# Antibody Fv variants against the bacterial Pathogenicity locus protein

Target, the bacterial Pathogenicity locus protein (possibly a single domain of it): MSKPVKHPLTIIPGVGKSIAQDLIHIGIHQVSDLSDKNPEELYQISNKYAGVIQDRCLLYVFRCAVYFAQTTQPQPELLKWWNWKD

Starting Fv, numbered sequentially along each chain: VH: EVQLVQSGAEVKKPGASVKVSCKASGYEFRFYLMHWVRQAPGQGLEWIGGIIPIFGSPKYRQKFQGRVTMTADTSTSTVYMELSSLRSEDTAVYYCARGRISANKPLSDDNAVVWGQGTLVTVSS VL: DVQVTQSPSSLSASVGDRVTITCRSSQSLLDSLGFNWLSWYLHKPGKAPQLLIYEASNRASGVPDRFSGSGSGTDFTLTISSLQPEDFATYYCMQSLNGIGTFGQGTKVEIK

Structure prediction before any mutation:
């Protein structure tokens, strides 16, 4: 009997199972894949994937996720995805 | 109709480089993964790498890391694969292939993998 | 890179036979979200490869019901329930864990 291991992407603040699944489907398989990505482009391909323009909060999550991937010692306030809103 | 048209056959000497192009039409180029796959004479299929044009950052099989460069030009809807330091074992037909939108749209034409016509690259003394 | 190995390398079969091809991966292709990153392709000489199965068990659009995929983790199977004349071809499994692809060596299915 095996127990599920949390996907490495879910260590990112604001990235649960659903968003991790979406990231994998658009070609992001590990945290380091995000380090050279543009959050706007992640949002665009995710919308194409979904067939709809998704809630803008997803873009804020992606901004936070890219910061998390780029930063060795991230500041706690910048790990709150809602602080990445327009 | 989705189409991938590749550049023509190339003959190269060992140590040279080759750059194969793959021009896409009939779909939203920047959102779809483009694979490069080759088949050497008498051999099976071998995956080389892939690139999602909107991201522009490719992934390569480790075997080719350091010798292959994949780029995408969204203005011309064209993907390029450049393979350097050519050896005789690099003689193969090289294919570009448009991948699915990563499994998230089952039951649509976007599930289809579309292949280019292939480009023969011959490496000989 | 993850390696995959097919068995057998070739087989001979008659129209109507049940055909089974296996693919074994050097590491688990099952991610923690429940996806198996394994596909099956059909390839005939002079034609482009054709996707048959994605995510281990999902038939691609337009693929007949006689094709089915099964398995999880490291061991996968492609089954053709009743072989048809158009099914004589070379079959490949391909893993794509972490966005890096690797084909198996292929299984040639020949007419007996």
């Amino acid at each position: 009997m095996s127990k599920p291991v949390k996907h490495p992407l879910t260590i990112i603040p604001g990235v649960g199972k659903s968003i991790a699944q979406d990231l994998i489907h658009i070609g992001i398989h590990q945290v380091s894949d995000l380090s050279d990505k543009n959050p706007e482009e992640l949002y665009q391909i995710s919308n194409k994937y979904a067939g709809v323009i998704q809630d803008r909060c997803l873009l804020y999550v992606f901004r936070c996720a890219v910061y998390f991937a780029q930063t060795t010692q991230p500041q706690p306030e910048l790990l709150k995805w809602w602080n990445w809103k327009d | 109709e989705v189409q991938l048209v590749q550049s023509g056959a190339e003959v190269k000497k060992p140590g040279a480089s080759v750059k194969v192009s793959c021009k896409a039409s009939g779909y939203e180029f920047r959102f779809y993964l483009m694979h490069w796959v080759r088949q050497a004479p008498g051999q099976g299929l071998e995956w080389i790498g892939g690139i999602i044009p909107i991201f522009g950052s490719p992934k390569y099989r480790q075997k080719f890391q350091g010798r292959v460069t994949m780029t995408a030009d969204t203005s011309t809807s064209t993907v390029y694969m450049e393979l350097s330091s050519l050896r005789s074992e690099d003689t193969a037909v090289y294919y570009c292939a448009r991948g699915r939108i990563s499994a998230n749209k089952p039951l649509s034409d976007d599930n289809a993998v579309v292949w280019g016509q292939g480009t023969l690259v011959t490496v000989s003394s | 890179d993850v390696q995959v190995t097919q068995s057998p390398s070739s087989l001979s079969a008659s129209v109507g036979d049940r055909v089974t091809i296996t693919c074994r991966s050097s590491q688990s292709l099952l991610d923690s979200l429940g996806f198996n990153w394994l596909s099956w392709y059909l390839h005939k000489p002079g034609k482009a490869p054709q996707l048959l199965i994605y995510e281990a068990s999902n038939r691609a659009s337009g693929v007949p019901d006689r094709f089915s995929g099964s398995g999880s983790g490291t061991d996968f199977t492609l089954t053709i329930s009743s072989l048809q004349p158009e099914d004589f071809a070379t079959y490949y499994c391909m893993q794509s864990l972490n966005g890096i692809g690797t084909f198996g060596q292929g299984t040639k299915v020949e007419i007996k």

All structures and effects reported here were computed rather than measured.

## Heavy-chain F31D

With heavy-chain F31D swapped in, the Fv ended up a far weaker predicted binder than the start, which remained the working design. In CDR-H1, F31 had rested against Q44, I45 and K48 on a target helix. The variant could not be placed reliably on the target. Aspartate probably could not replace the broad nonpolar face of the ring, even with the positive charge of target K48 nearby.

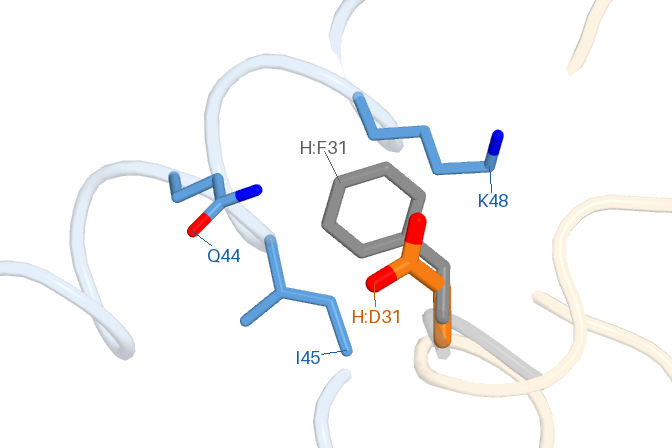
Heavy-chain F31D is shown with the old side chain in gray, the new one in orange, and target Q44, I45 and K48 in blue. Here and below, any dashes link polar atoms that lie close in one sampled model; the text goes by what most predictions agree on, which may be fewer bonds.

## Heavy-chain S57G/I101L

Heavy-chain S57G/I101L, compared with the working design, was predicted to reduce affinity sharply. S57 in CDR-H2 had hydrogen-bonded to target K37, while I101 in CDR-H3 had lain against target K48 and Y49. Glycine removed the hydroxyl, and leucine moved the branch point of the nonpolar side chain. With no dependable model of the complex, the loss could not be assigned to either edit.

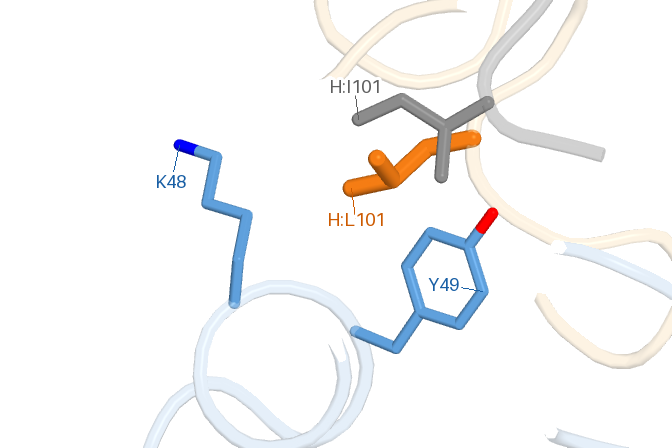
Heavy-chain I101L is shown beside target K48 and Y49.

## Heavy-chain S57N/S102Y

Heavy-chain S57N/S102Y likely disfavored complex formation, with a large predicted loss. S57 had bonded to target K37, and S102 in CDR-H3 had sat against target H25 and Y49. Both replacements were larger than serine, so crowding at either site was plausible, but the binding geometry was too uncertain to confirm it.

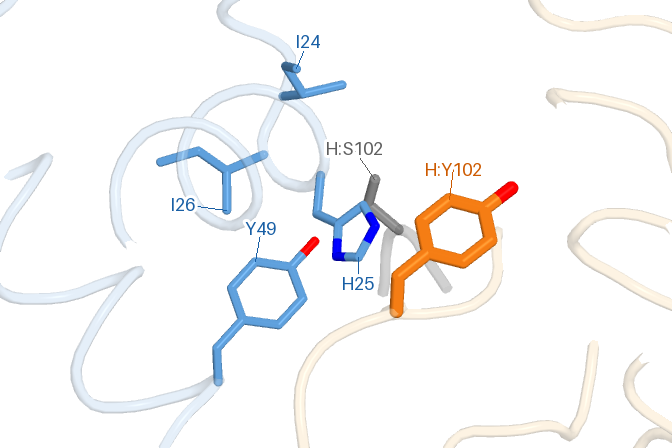
Heavy-chain S102Y is shown with target I24, H25, I26 and Y49.

## Heavy-chain S57D/S102T

Swapping in heavy-chain S57D/S102T left a much weaker predicted binder. Aspartate might in principle have paired with target K37, the partner of S57, and threonine added only a methyl group beside target H25 and Y49. Nevertheless, no reliable complex emerged, suggesting that at least one of these serine sites was sensitive to modest changes in charge or shape.

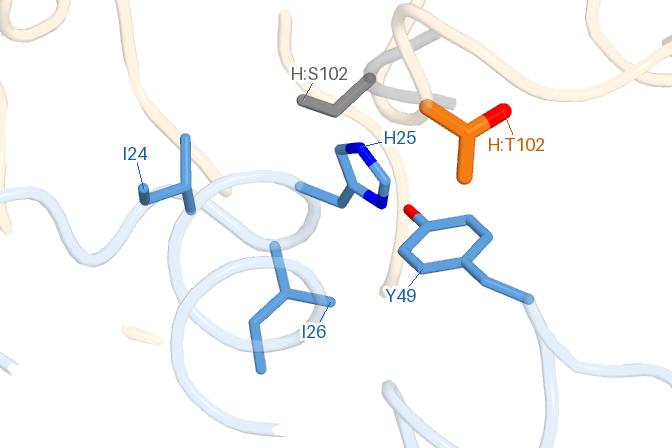
Heavy-chain S102T is shown with target I24, H25, I26 and Y49.

## Heavy-chain S102D / light-chain L33E

Heavy-chain S102D with light-chain L33E was predicted to lower affinity far below that of the working design. Light-chain L33 in CDR-L1 had nestled among target H7, K17, A20, Q21 and I24, and heavy-chain S102 had met target H25 and Y49. The new contacts could not be established. Burying a carboxylate at either site may have been costly, particularly beside the nonpolar A20 and I24 of the target. The start remained the working design.

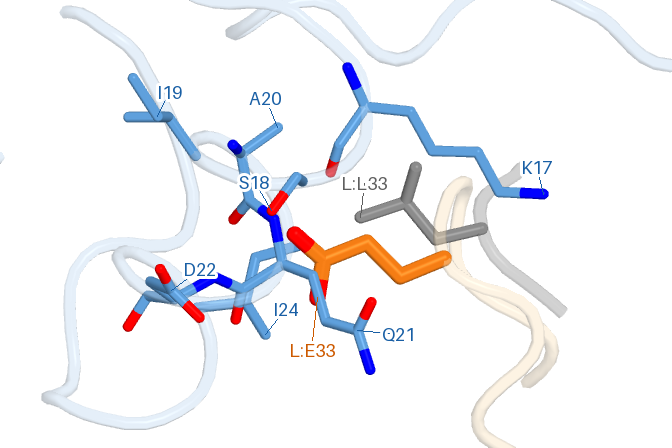
Light-chain L33E, laid onto the earlier design's pose, is shown with target residues including K17, A20, Q21 and I24.

## Light-chain S32G

Light-chain S32G likely favored complex formation, according to the prediction, and was carried forward. S32 in CDR-L1 had hydrogen-bonded to the backbone of target V5 and H7 and leaned on target K6. Glycine only grazed target P4, V5 and H7, while elsewhere heavy-chain E28 gained close packing with its salt-bridge partner, target K48. The lost local bonds did not explain an improvement. One possibility was that the flexibility of glycine let the Fv settle more favorably as a whole.

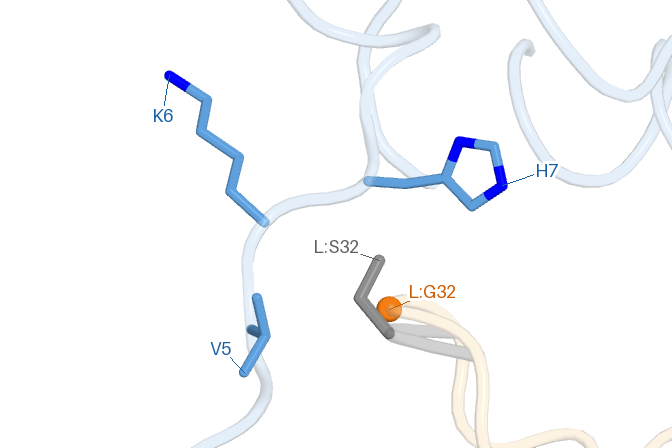
Light-chain S32G is shown beside target V5, K6 and H7.

## Heavy-chain R30S/I101Y

With heavy-chain R30S/I101Y swapped in, modelled binding ended up far weaker than in the new working design. R30 in CDR-H1 had hydrogen-bonded to target Q44, and I101 had contacted target Y49. Serine may have been too short to keep the bond, or tyrosine too bulky for the isoleucine site. No trustworthy structure was available to distinguish these explanations.

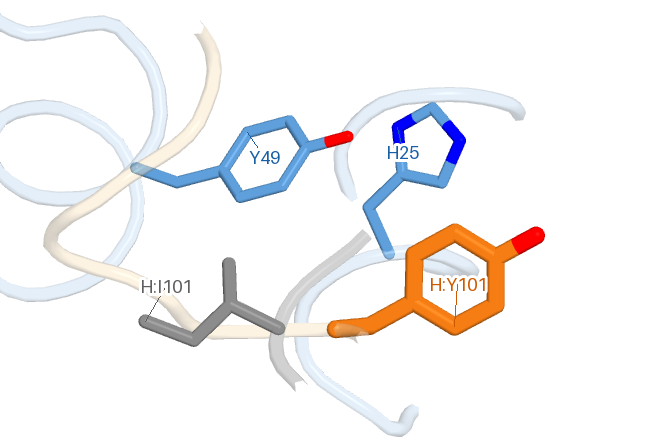
Heavy-chain I101Y is shown with target H25 and Y49.

## Heavy-chain F31T

Heavy-chain F31T, compared with the working design, was predicted to reduce affinity greatly. F31 had covered target Q44, I45 and K48 and made a backbone hydrogen bond to target Y49, whereas the variant had no well-defined placement. Because neutral threonine fared poorly, as aspartate had, loss of the large aromatic surface was a better explanation than charge alone.

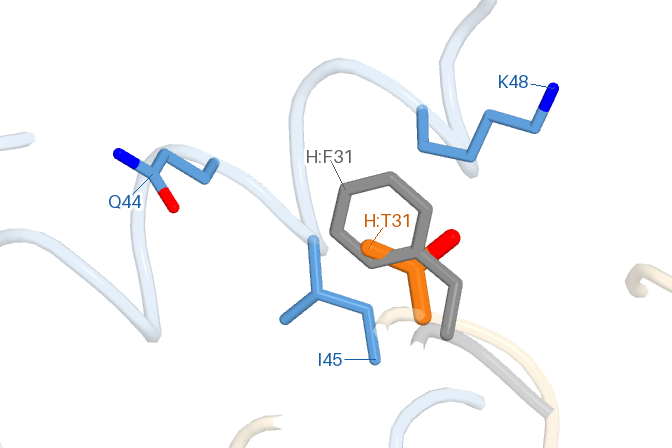
Heavy-chain F31T is shown against target Q44, I45 and K48.

## Heavy-chain A103P/N104L

Heavy-chain A103P/N104L was expected to favor complex formation, and both CDR-H3 edits joined the working design. N104 had only brushed target H25, whereas leucine lay against both Q21 and H25 of the target. These polar residues offer methylene groups and a ring face that can suit a nonpolar partner. Heavy-chain position 103 made no lasting target contact before or after, although proline may have stiffened the loop. This design did not separate the two contributions.

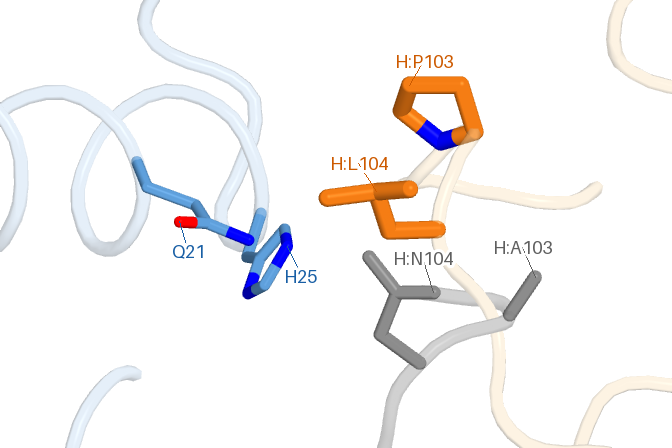
Heavy-chain A103P/N104L is shown with target Q21 and H25.

## Heavy-chain P106E / light-chain F35Y

After heavy-chain P106E and light-chain F35Y were swapped in, the Fv was predicted to bind much like the working design, and the pair was not adopted. Heavy-chain position 106 in CDR-H3 had no persistent target contact as either residue. In CDR-L1, the ring at position 35 shifted its contact from target Q21 to I24. This may have been an even trade, or the two edits may have offset each other.

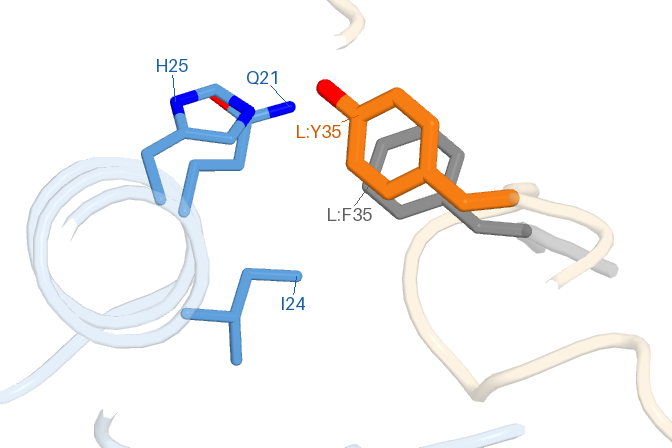
Light-chain F35Y is shown with target Q21, I24 and H25.

## Heavy-chain S57E

Heavy-chain S57E was predicted to reduce affinity severely relative to the working design, in which S57 hydrogen-bonded to both D36 and K37 of the target. The variant gave no credible binding geometry. Glutamate may have been too long and may have been repelled by target D36. A need for a small, neutral hydroxyl would also fit the earlier glycine, asparagine and aspartate designs, although each of those carried a second edit.

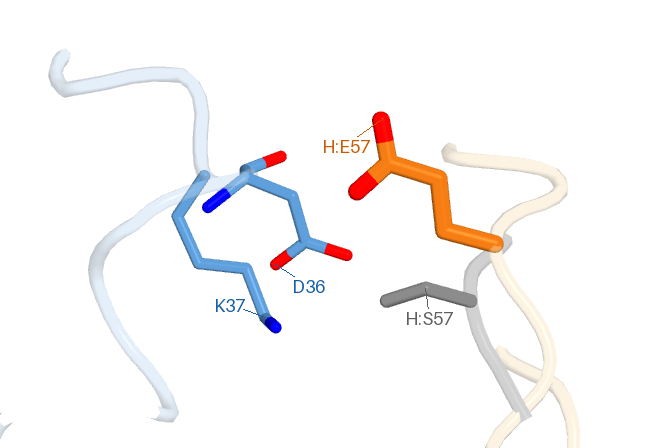
Heavy-chain S57E, laid onto the earlier design's pose, is shown beside target D36 and K37.

## Heavy-chain L104I / light-chain L33T

Heavy-chain L104I with light-chain L33T likely disfavored complex formation, as modelled. Isoleucine at heavy-chain 104 kept the contact with target H25 but lost Q21. Threonine at light-chain 33 kept target H7, Q21 and I24 but lost A20. Both replacements branch closer to the backbone than leucine and apparently covered this target helix less fully, though their separate costs were unknown.

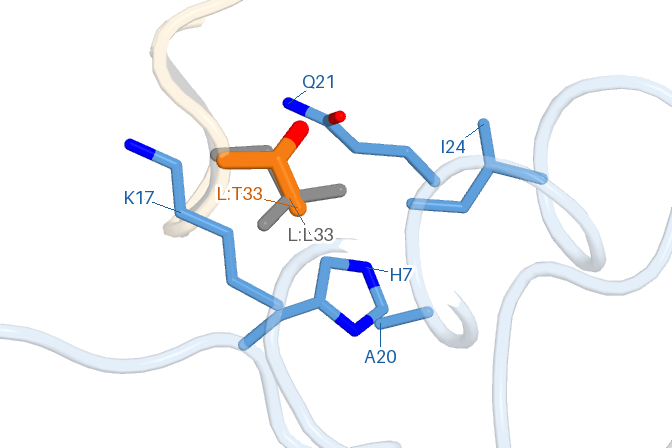
Light-chain L33T is shown among target H7, K17, A20, Q21 and I24.

## Heavy-chain I101M / light-chain G99Y

Swapping in heavy-chain I101M and light-chain G99Y gave a weaker predicted binder. Heavy-chain I101 had fitted against target I26 and Y49, while methionine held no stable contact. In CDR-L3, G99 had only skimmed target H29, whereas tyrosine met target G27 and H29 and hydrogen-bonded to the backbone of target I24. Light-chain N98 also gained packing and a hydrogen bond with target H29. The lost isoleucine contacts may have outweighed these additions, or tyrosine may have carried a cost of its own.

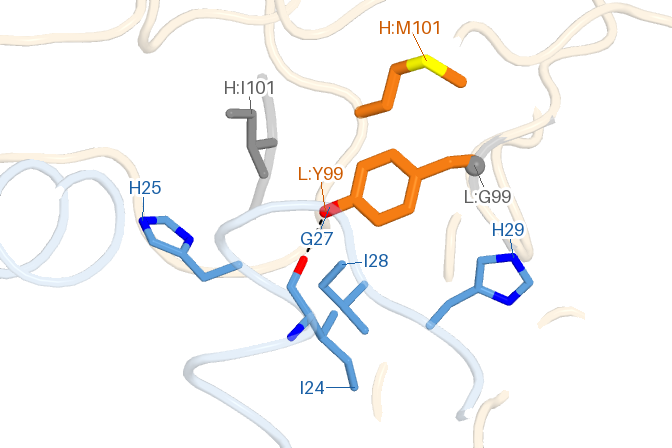
Heavy-chain I101M and light-chain G99Y are shown with target I24, H25, G27, I28 and H29, with the old binder laid onto the new pose.

## Heavy-chain L104T

Heavy-chain L104T, compared with the working design, was predicted to reduce affinity. Leucine had spanned target Q21 and H25, and the shorter, more polar threonine maintained neither contact. This single edit supported a contribution from leucine itself, probably through its reach and nonpolar surface, in keeping with the sparser contacts of asparagine and isoleucine at this position.

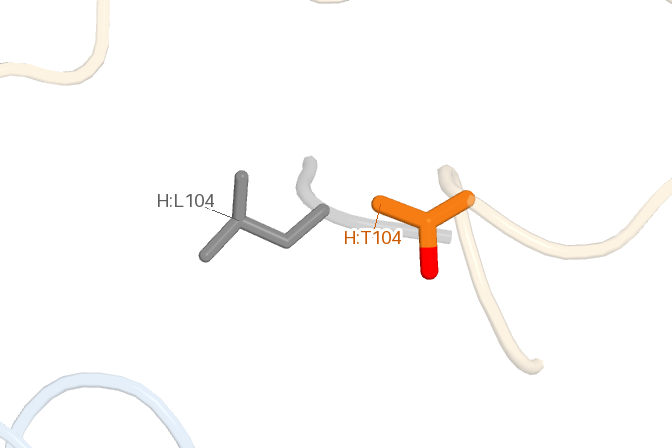
Heavy-chain L104T is shown with the old binder laid onto the new pose and no target residue close enough to be drawn.

## Heavy-chain Y32Q

Heavy-chain Y32Q was expected to disfavor complex formation. The CDR-H1 tyrosine had lain against target K48, and glutamine exchanged that contact for a hydrogen bond to target Y49. An aromatic ring suits the long aliphatic stem of lysine, and a new hydrogen bond, formed in competition with water, probably did not repay its loss.

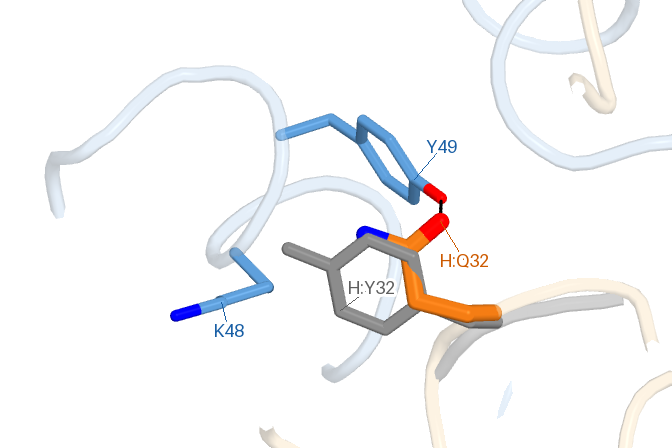
Heavy-chain Y32Q is shown with target K48 and Y49.

## Heavy-chain F55V / light-chain D31N

With heavy-chain F55V and light-chain D31N swapped in, predicted binding ended up far weaker. F55 in CDR-H2 had contacted target K37, E41, L42 and I45, and D31 in CDR-L1 had sat against target H7. The variant could not be positioned with any certainty. Valine was plausibly too small to cover the patch around target L42 and I45, but removal of the charge beside target H7 could also have contributed.

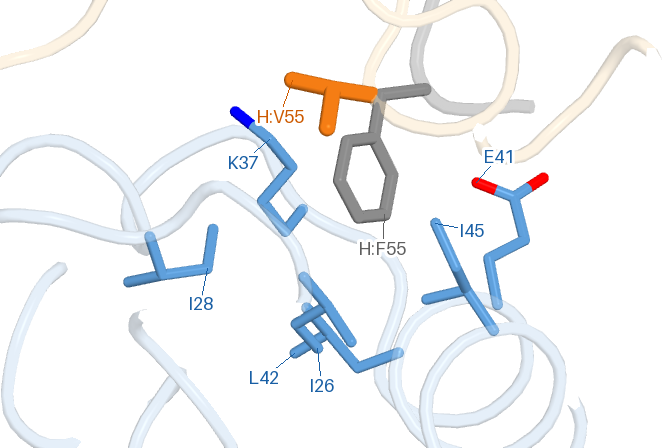
Heavy-chain F55V, laid onto the earlier design's pose, is shown with target I26, I28, K37, E41, L42 and I45.

## Heavy-chain S102G / light-chain F35Y

Heavy-chain S102G with light-chain F35Y, compared with the working design, was predicted to enhance affinity, and both edits were kept. Heavy-chain S102 had pressed against target H25, whereas glycine made only glancing contact with target I24 and H25. Light-chain F35 had rested on target Q21, while tyrosine hydrogen-bonded to that residue and lay against target I24. F35Y had brought neither this bond nor a net gain alongside heavy-chain P106E. Glycine may therefore have helped on its own or allowed a fit that suited the tyrosine.

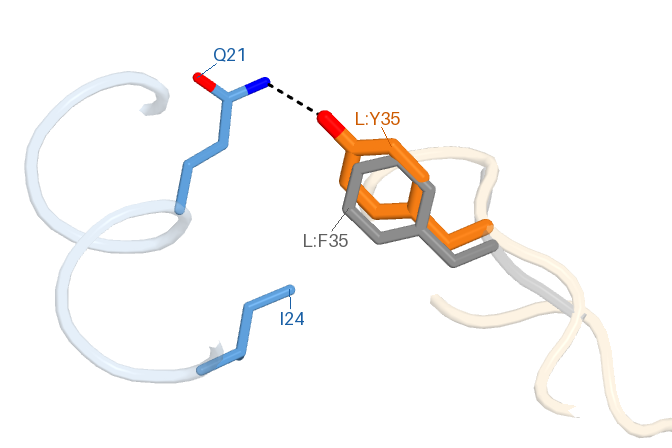
Light-chain F35Y is shown beside target Q21 and I24.

## Heavy-chain S102G/A103P/N104L with light-chain S32G/F35Y

The best design of the series combined heavy-chain S102G/A103P/N104L with light-chain S32G/F35Y. It was predicted to bind far better than the start, and its interface was modelled with confidence.

Final Fv: VH: EVQLVQSGAEVKKPGASVKVSCKASGYEFRFYLMHWVRQAPGQGLEWIGGIIPIFGSPKYRQKFQGRVTMTADTSTSTVYMELSSLRSEDTAVYYCARGRIGPLKPLSDDNAVVWGQGTLVTVSS VL: DVQVTQSPSSLSASVGDRVTITCRSSQSLLDGLGYNWLSWYLHKPGKAPQLLIYEASNRASGVPDRFSGSGSGTDFTLTISSLQPEDFATYYCMQSLNGIGTFGQGTKVEIK

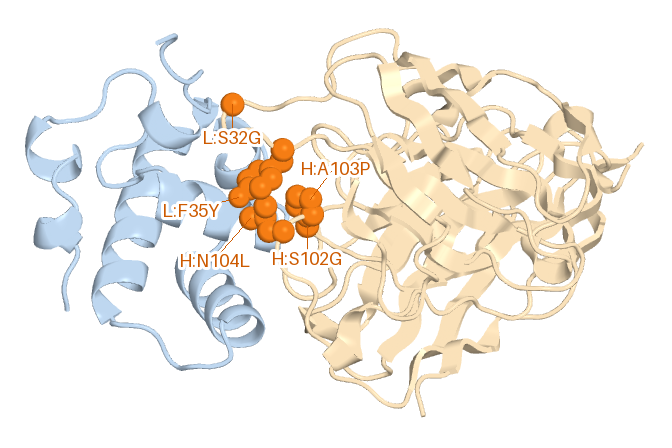
The whole final complex is shown with the target in pale blue, the binder in pale orange, and side chains that differ from the start as orange spheres.

## What the predictions favored

Along the target surface from K37 to Y49, the predictions favored large aromatic side chains at heavy-chain F31, Y32 and F55, with single-edit evidence for the first two. Heavy-chain I101 supplied a compact nonpolar group against target H25, I26 and Y49, and heavy-chain S57 a small hydroxyl for target D36 and K37. Heavy-chain E28 and K59 formed salt bridges with target K48 and D33, respectively, and heavy-chain R30 bonded to target Q44, although none of these three was tested alone.

Along the target helix from K17 to H25, the preferred arrangement had leucines at heavy-chain 104 and light-chain 33, with the rings of light-chain Y35 and the unvaried W37 against target I24. Glycine was favored at light-chain 32 and, in combination with light-chain Y35, at heavy-chain 102.

The predictions argued against shrinking the heavy-chain aromatics, shortening the interface leucines or placing an acidic residue at heavy-chain 57. Designs that replaced heavy-chain I101, enlarged heavy-chain 102 or put a charge at light-chain 33 also ranked lower, though always with a second edit present. Overall, the target appeared to favor well-fitted nonpolar and aromatic contacts flanked by small residues, and added hydrogen bonds did not reliably make up for lost packing.